# Reading an antibody interface on a TusA family sulfurtransferase

The surface this antibody covers is a mostly helical patch on a sulfurtransferase TusA family protein from Succinivibrionaceae. Two stretches of the target chain form it, mixing hydrophobic side chains with a histidine and several charged groups.

Target sequence: MNKDIDTVGLRCPEPLMVVRREMRNLSNGDTLTVKADDPSTDRDFELLCIHMGYKMLKKDLKGPVLSFVMQK

Starting antibody Fv: VH: EVQLVQSGAEVKKPGSSVKVSCKASGGTSSSYGVSWVRQAPGQGLEWMGVIDRVTGLANYAQKFQGRVTITADESTSTAYMELSSLRSEDTAVYYCARGKGTESALLYWGQGTLVTVSS VL: NFMLTQPHSVSESPGKTVTISCTRSSGSIEDYDVQWYQQRPGSAPTTVIYEDNKRPSGVPDRFSGSIDSSSNSASLTISGLKTEDEADYYCQSLDLSTLTPVFGGGTKLTVL

Predicted starting complex, target first:
């Protein structure tokens, strides 16, 4: 199962809080596709994956809108 | 079944640096993070920092920012923690720790390395 | 930044039940995973509870974890206390603003 969320316009730490809340509602193996435009999200989402045991499956860092696919 | 084996105890003078190693062996680990946690005598656990051993991304507790450097050498399955400008209050047991995989917990811990800072 | 506050010590008799609290000073405790570590004297810590209430393999089911949102606290409950449960216990949660783990101050459990 995959869910798309949009954090464009949000700034640290709000994108982290949104991602964390959405991940709590997913089952193991589900994916979350996240759009963001806060430049800190590349580092922040990688660190979140380390601490929570998520996997970063895909990143698209080209352009002002960043895209991430993380797996629970 | 991952085992974390740390380097031996060290005695250091104030103002010097220490570099503790943490070698992983056995088993398969999918966890990328290697954390460092210290414990002063009679005190609690204190998280110092983490490195993602695949990407090289590191993050440090604010208290240690500027004095700690955590690195990893994947060719030897070894992570390192270097603490500079040592003080007597840095006397502690230093642990490395790793998660098992998809868990958020630190399930594998090294045996600890006693660092004594004395003048 | 936030603090996790634990009682300094607790004691209880073998066979009884003890509960160790862990109160978060700011931010909602239910928004972050809480881990519990056991440390016997002279040993490295081991995990007894992760993700609020899950047990790693090998941890007996007499160890349980819970969250109380109204008091903003987590609890570790140990039933059927055994003398080998005598140890220090630490809660831990993530500070999302800095992405750094924070440990509680630790609780010494004495089994008398």
């Amino acid at each position: 199962m995959n869910k798309d969320i949009d954090t464009v316009g949000l700034r640290c730490p709000e994108p982290l809080m949104v991602v964390r809340r959405e991940m709590r509602n997913l089952s193991n193996g589900d994916t979350l596709t996240v759009k963001a435009d806060d430049p800190s999200t590349d580092r922040d989402f990688e660190l979140l994956c380390i601490h929570m045991g998520y996997k970063m499956l895909k990143k698209d860092l080209k352009g002002p809108v960043l895209s991430f696919v993380m797996q629970k | 079944e991952v085992q974390l084996v740390q380097s031996g105890a060290e005695v250091k003078k104030p103002g010097s640096s220490v570099k503790v190693s943490c070698k992983a062996s056995g088993g398969t680990s999918s966890s990328y993070g290697v954390s460092w946690v210290r414990q002063a005598p009679g005190q609690g656990l204190e998280w110092m920092g983490v490195i993602d051993r695949v990407t090289g991304l590191a993050n440090y507790a604010q208290k240690f920012q500027g004095r700690v450097t955590i690195t990893a050498d994947e060719s030897t399955s070894t992570a390192y923690m270097e603490l500079s400008s040592l003080r007597s209050e840095d006397t502690a047991v230093y642990y490395c720790a790793r998660g098992k995989g998809t868990e958020s917990a630190l399930l594998y811990w090294g045996q600890g390395t006693l660092v004594t800072v004395s003048s | 930044n936030f603090m996790l506050t634990q009682p300094h010590s607790v004691s209880e008799s073998p066979g009884k039940t003890v509960t160790i609290s862990c109160t978060r000073s700011s931010g909602s405790i239910e928004d972050y995973d809480v881990q519990w570590y056991q440390q016997r004297p002279g040993s490295a810590p081991t995990t007894v509870i992760y993700e609020d209430n899950k047990r790693p393999s090998g941890v007996p089911d007499r160890f349980s974890g819970s969250i109380d949102s109204s008091s903003n606290s987590a609890s570790l409950t140990i039933s059927g206390l055994k003398t080998e449960d005598e140890a220090d216990y630490y809660c831990q949660s993530l500070d999302l603003s800095t992405l750094t783990p924070v440990f509680g101050g630790g609780t010494k459990l004495t089994v008398l």

One stretch presents Leu16, Met17 and Arg20, which face the light chain variable domain (VL). The other runs from Arg43 to Met52 and meets both VL and the heavy chain variable domain (VH). Binder residues always carry VH or VL here, and unlabelled residues belong to the target. Numbering is sequential along each chain and follows no antibody scheme.

Every structure and binding outcome below comes from computational prediction, and none has been measured. Each variant is built on and compared with the baseline, the best design so far.

## 1. VH V50H

If VH V50H is engineered into this binder, the target is predicted to find it a far looser partner. VH Val50, in CDR-H2, only grazes Ile50 and His51. With histidine there, the complex cannot be modelled reliably, so there are no new contacts to read. A plausible inference is that the larger, more polar ring does not fit so close to the target helix.

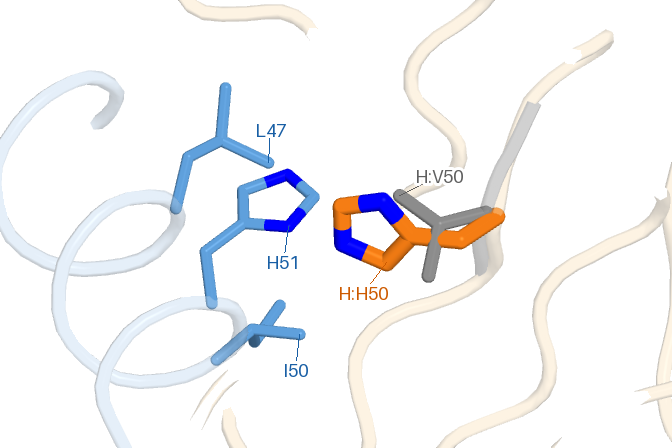
VH V50H is overlaid on the baseline pose near Leu47, Ile50 and His51, with the old side chain gray, the new one orange and the target residues blue. These views use one predicted model apiece and draw its polar contacts as dashes; a bond that most other predictions lack is treated as absent in the text.

## 2. VH D52L

The binder bearing VH D52L is predicted to stick to the target worse than the baseline. VH Asp52 rests against Ile50, close to the like charge of Glu46. Leucine removes that repulsion and touches both residues, while VH Tyr32 also reaches Ile50. These contacts look favorable and do not explain the loss, a reminder that an apparent charge conflict need not be worth removing.

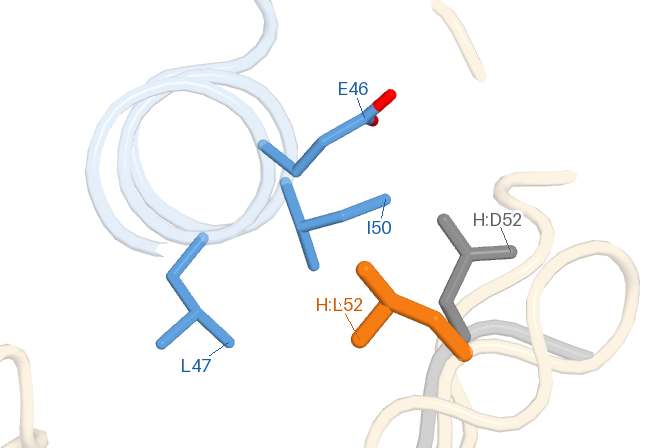
VH D52L is shown with Glu46, Leu47 and Ile50.

## 3. VL L99I

Carrying VL L99I, the binder is expected to attach with about equal firmness. VL Leu99, in CDR-L3, nestles among Leu16, Asp44, Leu47 and Leu48, and its backbone hydrogen-bonds to His51. Isoleucine keeps all of this except the Leu48 contact, and VH Trp47 and VH Val50 settle against His51. The site seems to accept either hydrophobic shape. The baseline keeps leucine.

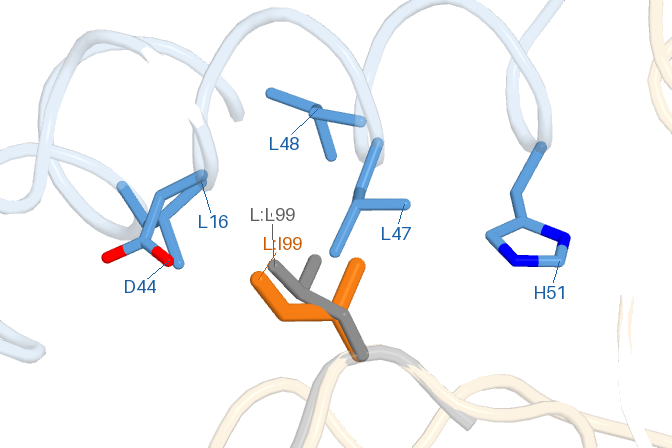
VL L99I appears among Leu16, Asp44, Leu47, Leu48 and His51.

## 4. VH N59R

With VH N59R, predicted binding goes down sharply. VH Asn59, in CDR-H2, hydrogen-bonds to Arg43 and lies against Leu47. The arginine variant yields no trustworthy bound structure. It probably suffers from placing a long, positive side chain beside Arg43, where a compact neutral amide can accept a hydrogen bond.

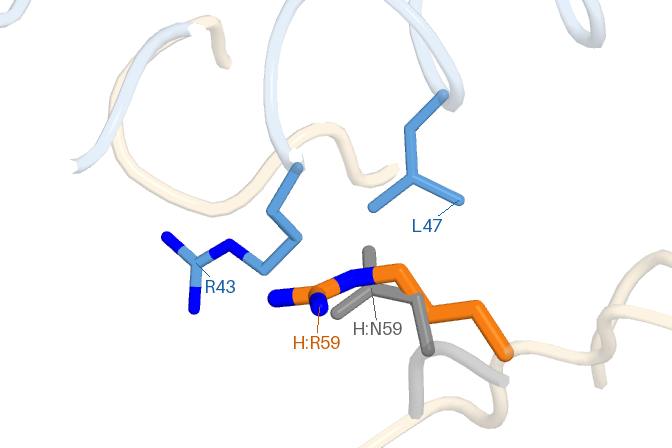
VH N59R is shown beside Arg43 and Leu47.

## 5. VH N59R and VL D33W

The computed affinity of the variant combining VH N59R and VL D33W decreases greatly. Besides replacing the amide that meets Arg43, it removes VL Asp33, which forms a salt bridge with Arg20 and touches Met52. Again the binder cannot be placed with confidence. VH N59R alone already causes a large predicted loss, so this pair says little about the tryptophan.

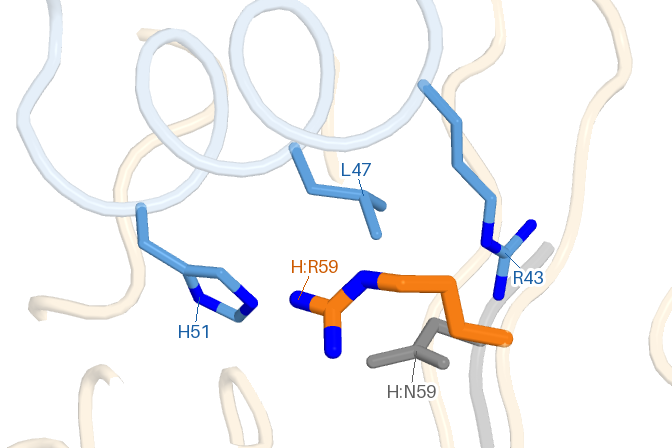
VH N59R is overlaid on the baseline pose near Arg43, Leu47 and His51.

## 6. VL D33W

If VL D33W is introduced alone, the target is predicted to find the binder a looser partner. Tryptophan keeps this CDR-L1 position against Met52 but cannot form the salt bridge with Arg20. VL Tyr32 gains contact with Met52 and a hydrogen bond to the His51 backbone, and VL Ser97 meets Pro13, while VH Ser104 leaves Met52. The added contacts apparently do not repay the loss of the charge pair.

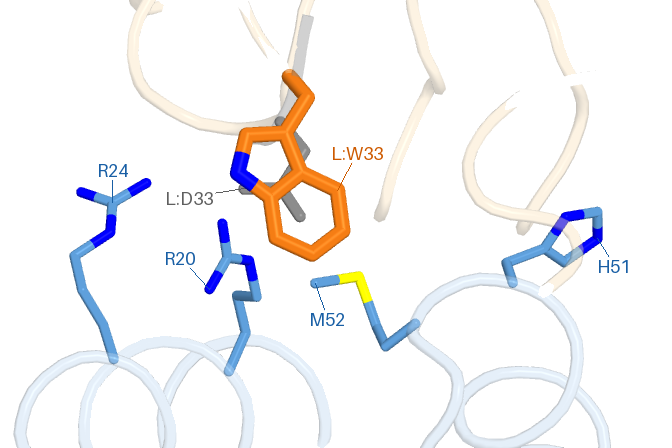
VL D33W is shown with Arg20, Arg24, His51 and Met52.

## 7. VH S31N

The binder bearing VH S31N is predicted to stick better than the baseline. VH Ser31, in CDR-H1, has no stable contact with the target. Asparagine reaches farther and hydrogen-bonds to the backbone of Ile50, and the framework residue VH Trp47 comes against His51. The longer polar side chain likely bridges a gap that serine cannot. This variant becomes the baseline.

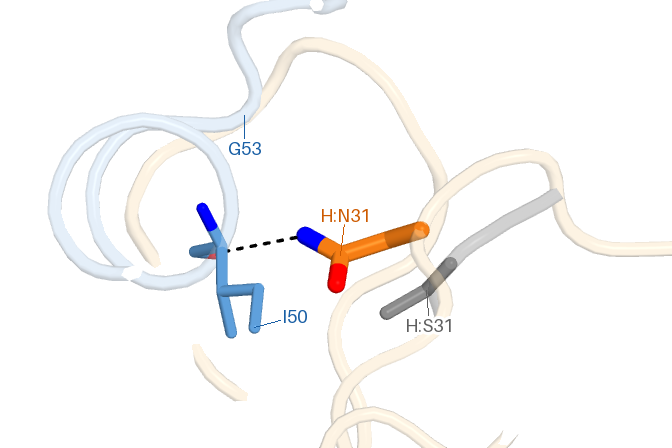
VH S31N appears near Ile50 and Gly53.

## 8. VH N31S and VH T102R

Carrying VH N31S and VH T102R, the binder is expected to attach about as firmly as the baseline. The return to serine gives up the hydrogen bond to Ile50. In CDR-H3, VH Thr102 only skims Met52 and Gly53, whereas arginine hydrogen-bonds to Gln71 and lies along Lys55 despite their like charges. Since the reversion alone would undo the previous gain, arginine appears to compensate. Neither mutation is carried forward.

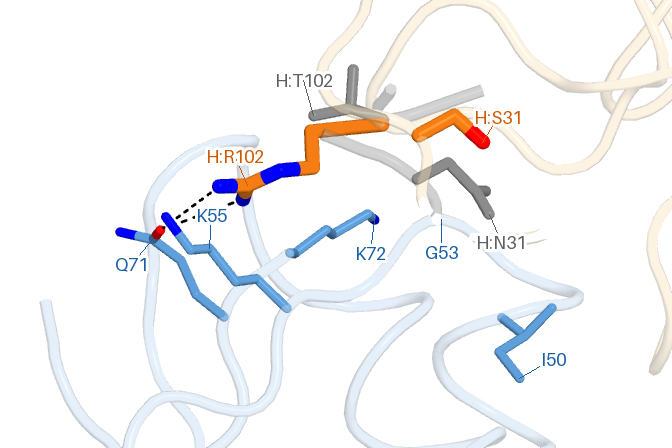
VH T102R and VH N31S are shown with Ile50, Gly53, Lys55, Gln71 and Lys72.

## 9. VH T102Y and VL D33W

With VH T102Y and VL D33W, modelled binding goes down. The tyrosine leans on Lys55, while the tryptophan loses the salt bridge and only brushes Arg20 and Met52. VH Thr55 and VH Leu57 gain contact with Glu46, but VH Trp47 leaves His51 and VL Leu96 leaves Arg20. The result resembles that of VL D33W alone, which makes tryptophan the likelier cause and leaves the tyrosine's own effect unknown.

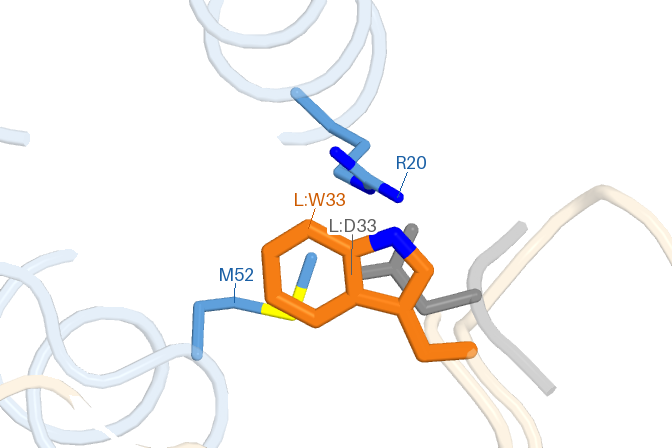
VL D33W is shown beside Arg20 and Met52.

## 10. VH E103G

The VH E103G variant's predicted affinity is roughly maintained. VH Glu103, in CDR-H3, makes only glancing contact with Met52 and Gly53, and glycine is similarly loose against those residues and His51. The glutamate side chain seems to contribute little here. The baseline is unchanged.

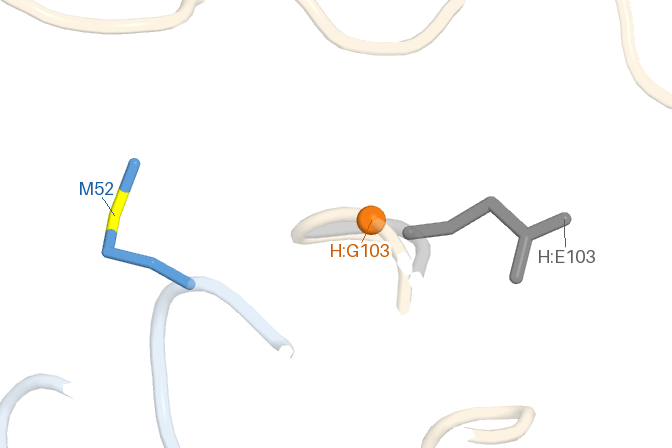
VH E103G appears next to Met52.

## 11. VL Y32I

If VL Y32I is built into the binder, the target is predicted to find it a tighter partner. VL Tyr32 hardly engages Met17 and Arg20. With isoleucine, the backbone at this position hydrogen-bonds to Arg20. Arg24 also trades a hydrogen bond with the VL Glu30 backbone for salt bridges with VL Asp33 and VL Asp52.

None of these new bonds uses the isoleucine side chain, so the benefit is probably indirect: a smaller, branched residue may let CDR-L1 sit better against the two arginines. This variant becomes the baseline.

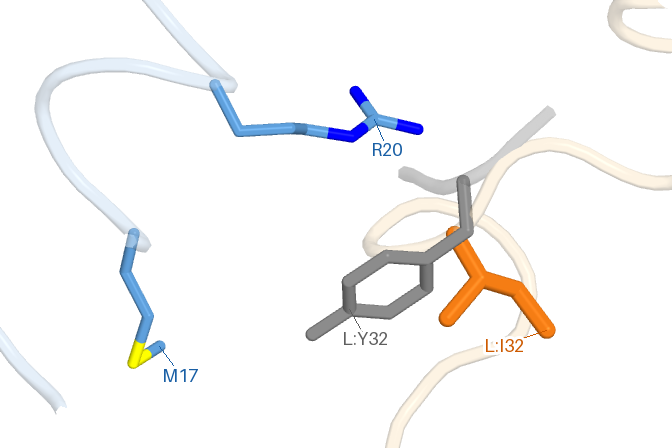
VL Y32I is shown with Met17 and Arg20.

## 12. VH E103G and VL P101I

The binder bearing VH E103G and VL P101I is predicted to stick better than the baseline. Local contacts change little: VH Gly103 remains at the fringe of His51 and Met52, and VL Ile101 rests on His51 as proline does. The larger change is at VH Tyr32, which now lies against His51 and Met52 and hydrogen-bonds to the Met52 backbone, while VH Ser104 loses Met52.

VH E103G alone is neutral on an earlier baseline, which points to the isoleucine or to the combination, but no variant separates those possibilities. Both mutations enter the baseline.

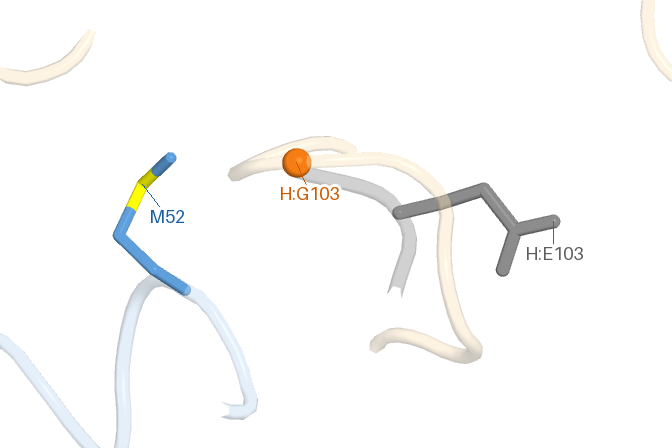
VH E103G is shown near Met52, with the old binder overlaid on the new pose.

## 13. VH N31S and VH Y32S

Carrying VH N31S and VH Y32S, the binder is expected to attach with much the same firmness. In this baseline, VH Asn31 touches Tyr54 and VH Tyr32 covers His51, Met52 and Gly53. The serines make faint contact at most, and the backbone hydrogen bond between VH Gly33 and Ile50 disappears.

Meanwhile VH Leu57 exchanges Arg43 for Ile50, and the VL Asp31 backbone bonds to Arg20. These adjustments may offset the losses, though the contacts do not fully explain the tie. The baseline keeps its asparagine and tyrosine.

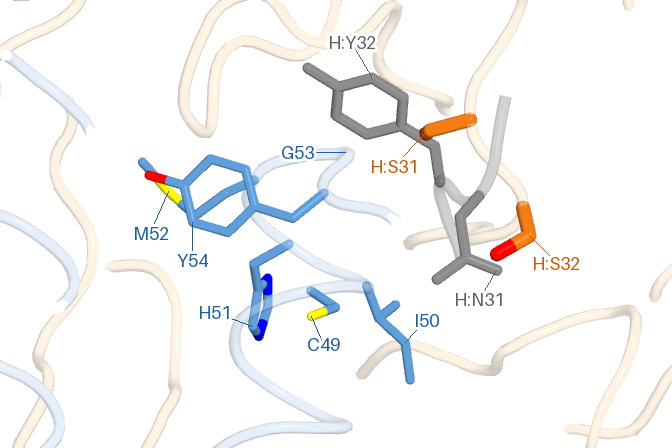
VH N31S and VH Y32S appear along the target stretch from Cys49 to Tyr54.

## 14. VH V34A and VL D31N

With VH V34A and VL D31N, predicted binding stays about where it is. Neither valine nor alanine at VH position 34 makes lasting contact with the target. VL Asp31 lightly touches Met17 and Arg20, and its asparagine replacement hydrogen-bonds to Arg20 through the backbone. A negative charge thus seems dispensable here, even near an arginine. Neither mutation is kept.

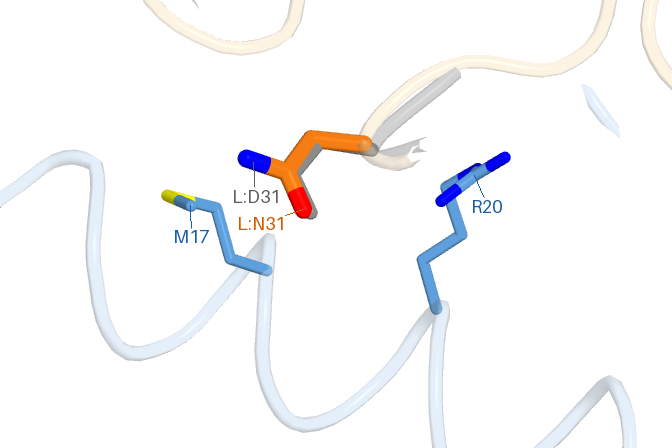
VL D31N is shown beside Met17 and Arg20.

## 15. VL I32Y and VL L94N

The computed affinity of the variant with VL I32Y and VL L94N decreases greatly. The restored tyrosine touches Met17 but loses the backbone hydrogen bond to Arg20. VL Leu94 sits against His51 and Met52, whereas the polar asparagine scarcely reaches them. VH Tyr32 also loses its hold on that pair, although VL Leu99 gains contact with His51.

Undoing VL Y32I probably accounts for part of the loss, and weaker hydrophobic packing may add to it, but VL L94N is not tested alone. The baseline stands.

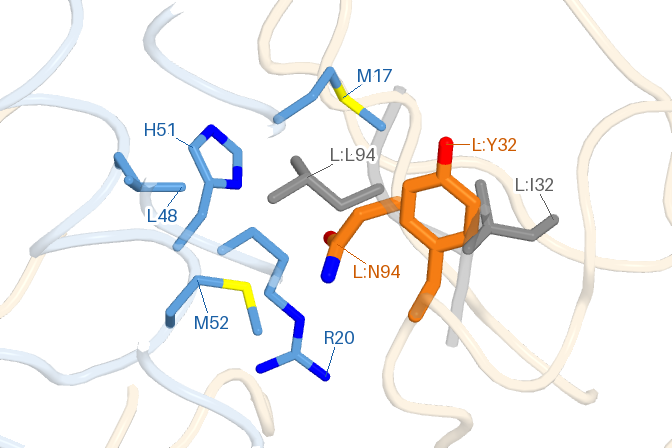
VL L94N and VL I32Y are shown with Met17, Arg20, Leu48, His51 and Met52.

## 16. VH G103W

If VH G103W is engineered into this binder, the target is predicted to find it a far looser partner. VH Gly103 lies just within reach of His51 and Met52, and with tryptophan no dependable complex emerges. Both glutamate and glycine are tolerated here, so the likely problem is the bulk of a rigid double ring in a confined space.

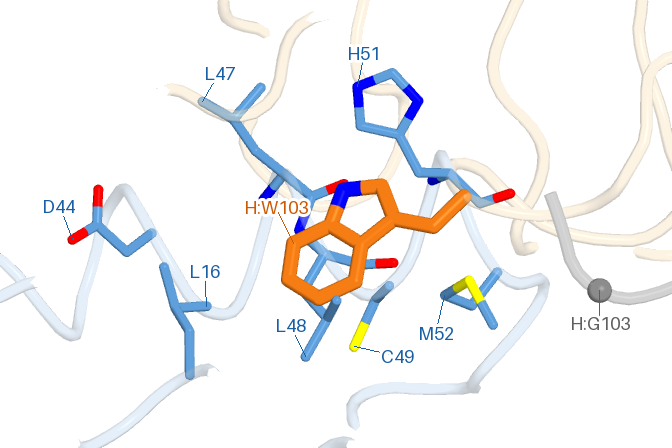
VH G103W is overlaid on the baseline pose near Leu16, Asp44, Leu47, Leu48, His51 and Met52.

## The best design and what the target wants

The best design is variant 12, which carries VH S31N, VH E103G, VL Y32I and VL P101I. It is predicted to bind far better than the start, and its interface is modelled with confidence.

Final sequence: VH: EVQLVQSGAEVKKPGSSVKVSCKASGGTSSNYGVSWVRQAPGQGLEWMGVIDRVTGLANYAQKFQGRVTITADESTSTAYMELSSLRSEDTAVYYCARGKGTGSALLYWGQGTLVTVSS VL: NFMLTQPHSVSESPGKTVTISCTRSSGSIEDIDVQWYQQRPGSAPTTVIYEDNKRPSGVPDRFSGSIDSSSNSASLTISGLKTEDEADYYCQSLDLSTLTIVFGGGTKLTVL

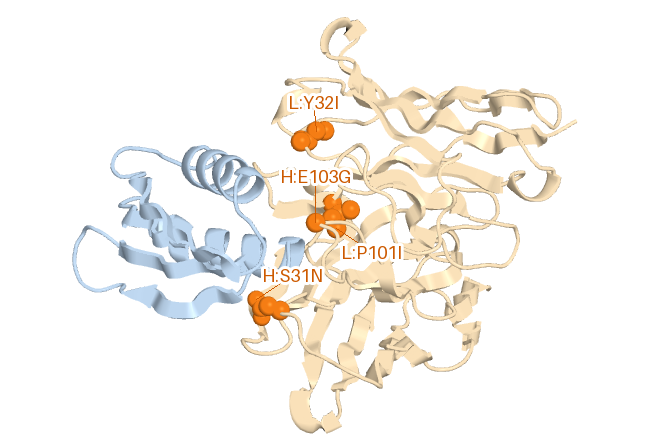
The whole final complex shows the target in pale blue and the binder in pale orange, with side chains that differ from the start as orange spheres.

The predictions favor a hydrophobic center built on CDR-L3. Leucine or isoleucine at VL position 99 fits against Leu16 and Leu47, with VL Leu96 covering Leu16 and Met17. VL Leu94, VL Ile101, VH Trp47 and VH Val50 surround His51.

Around that center, they favor polar partners for the target's arginines: VL Asp33 for Arg20 and Arg24, VL Asp52 for Arg24, and the neutral VH Asn59 for Arg43. Isoleucine is preferred to tyrosine at VL position 32, and aspartate to leucine at VH position 52. VH Asn31 and VH Tyr32 cover the end of the helix and the loop after it, although replacing both with serine is tolerated in the final design.

The predictions argue against histidine at VH position 50, arginine at VH position 59, and tryptophan at VH position 103 or VL position 33. Less certainly, they also disfavor a polar replacement for VL Leu94. Overall, they favor side chains that fit closely around His51 without crowding it, and acidic or hydrogen-bonding groups facing the arginines.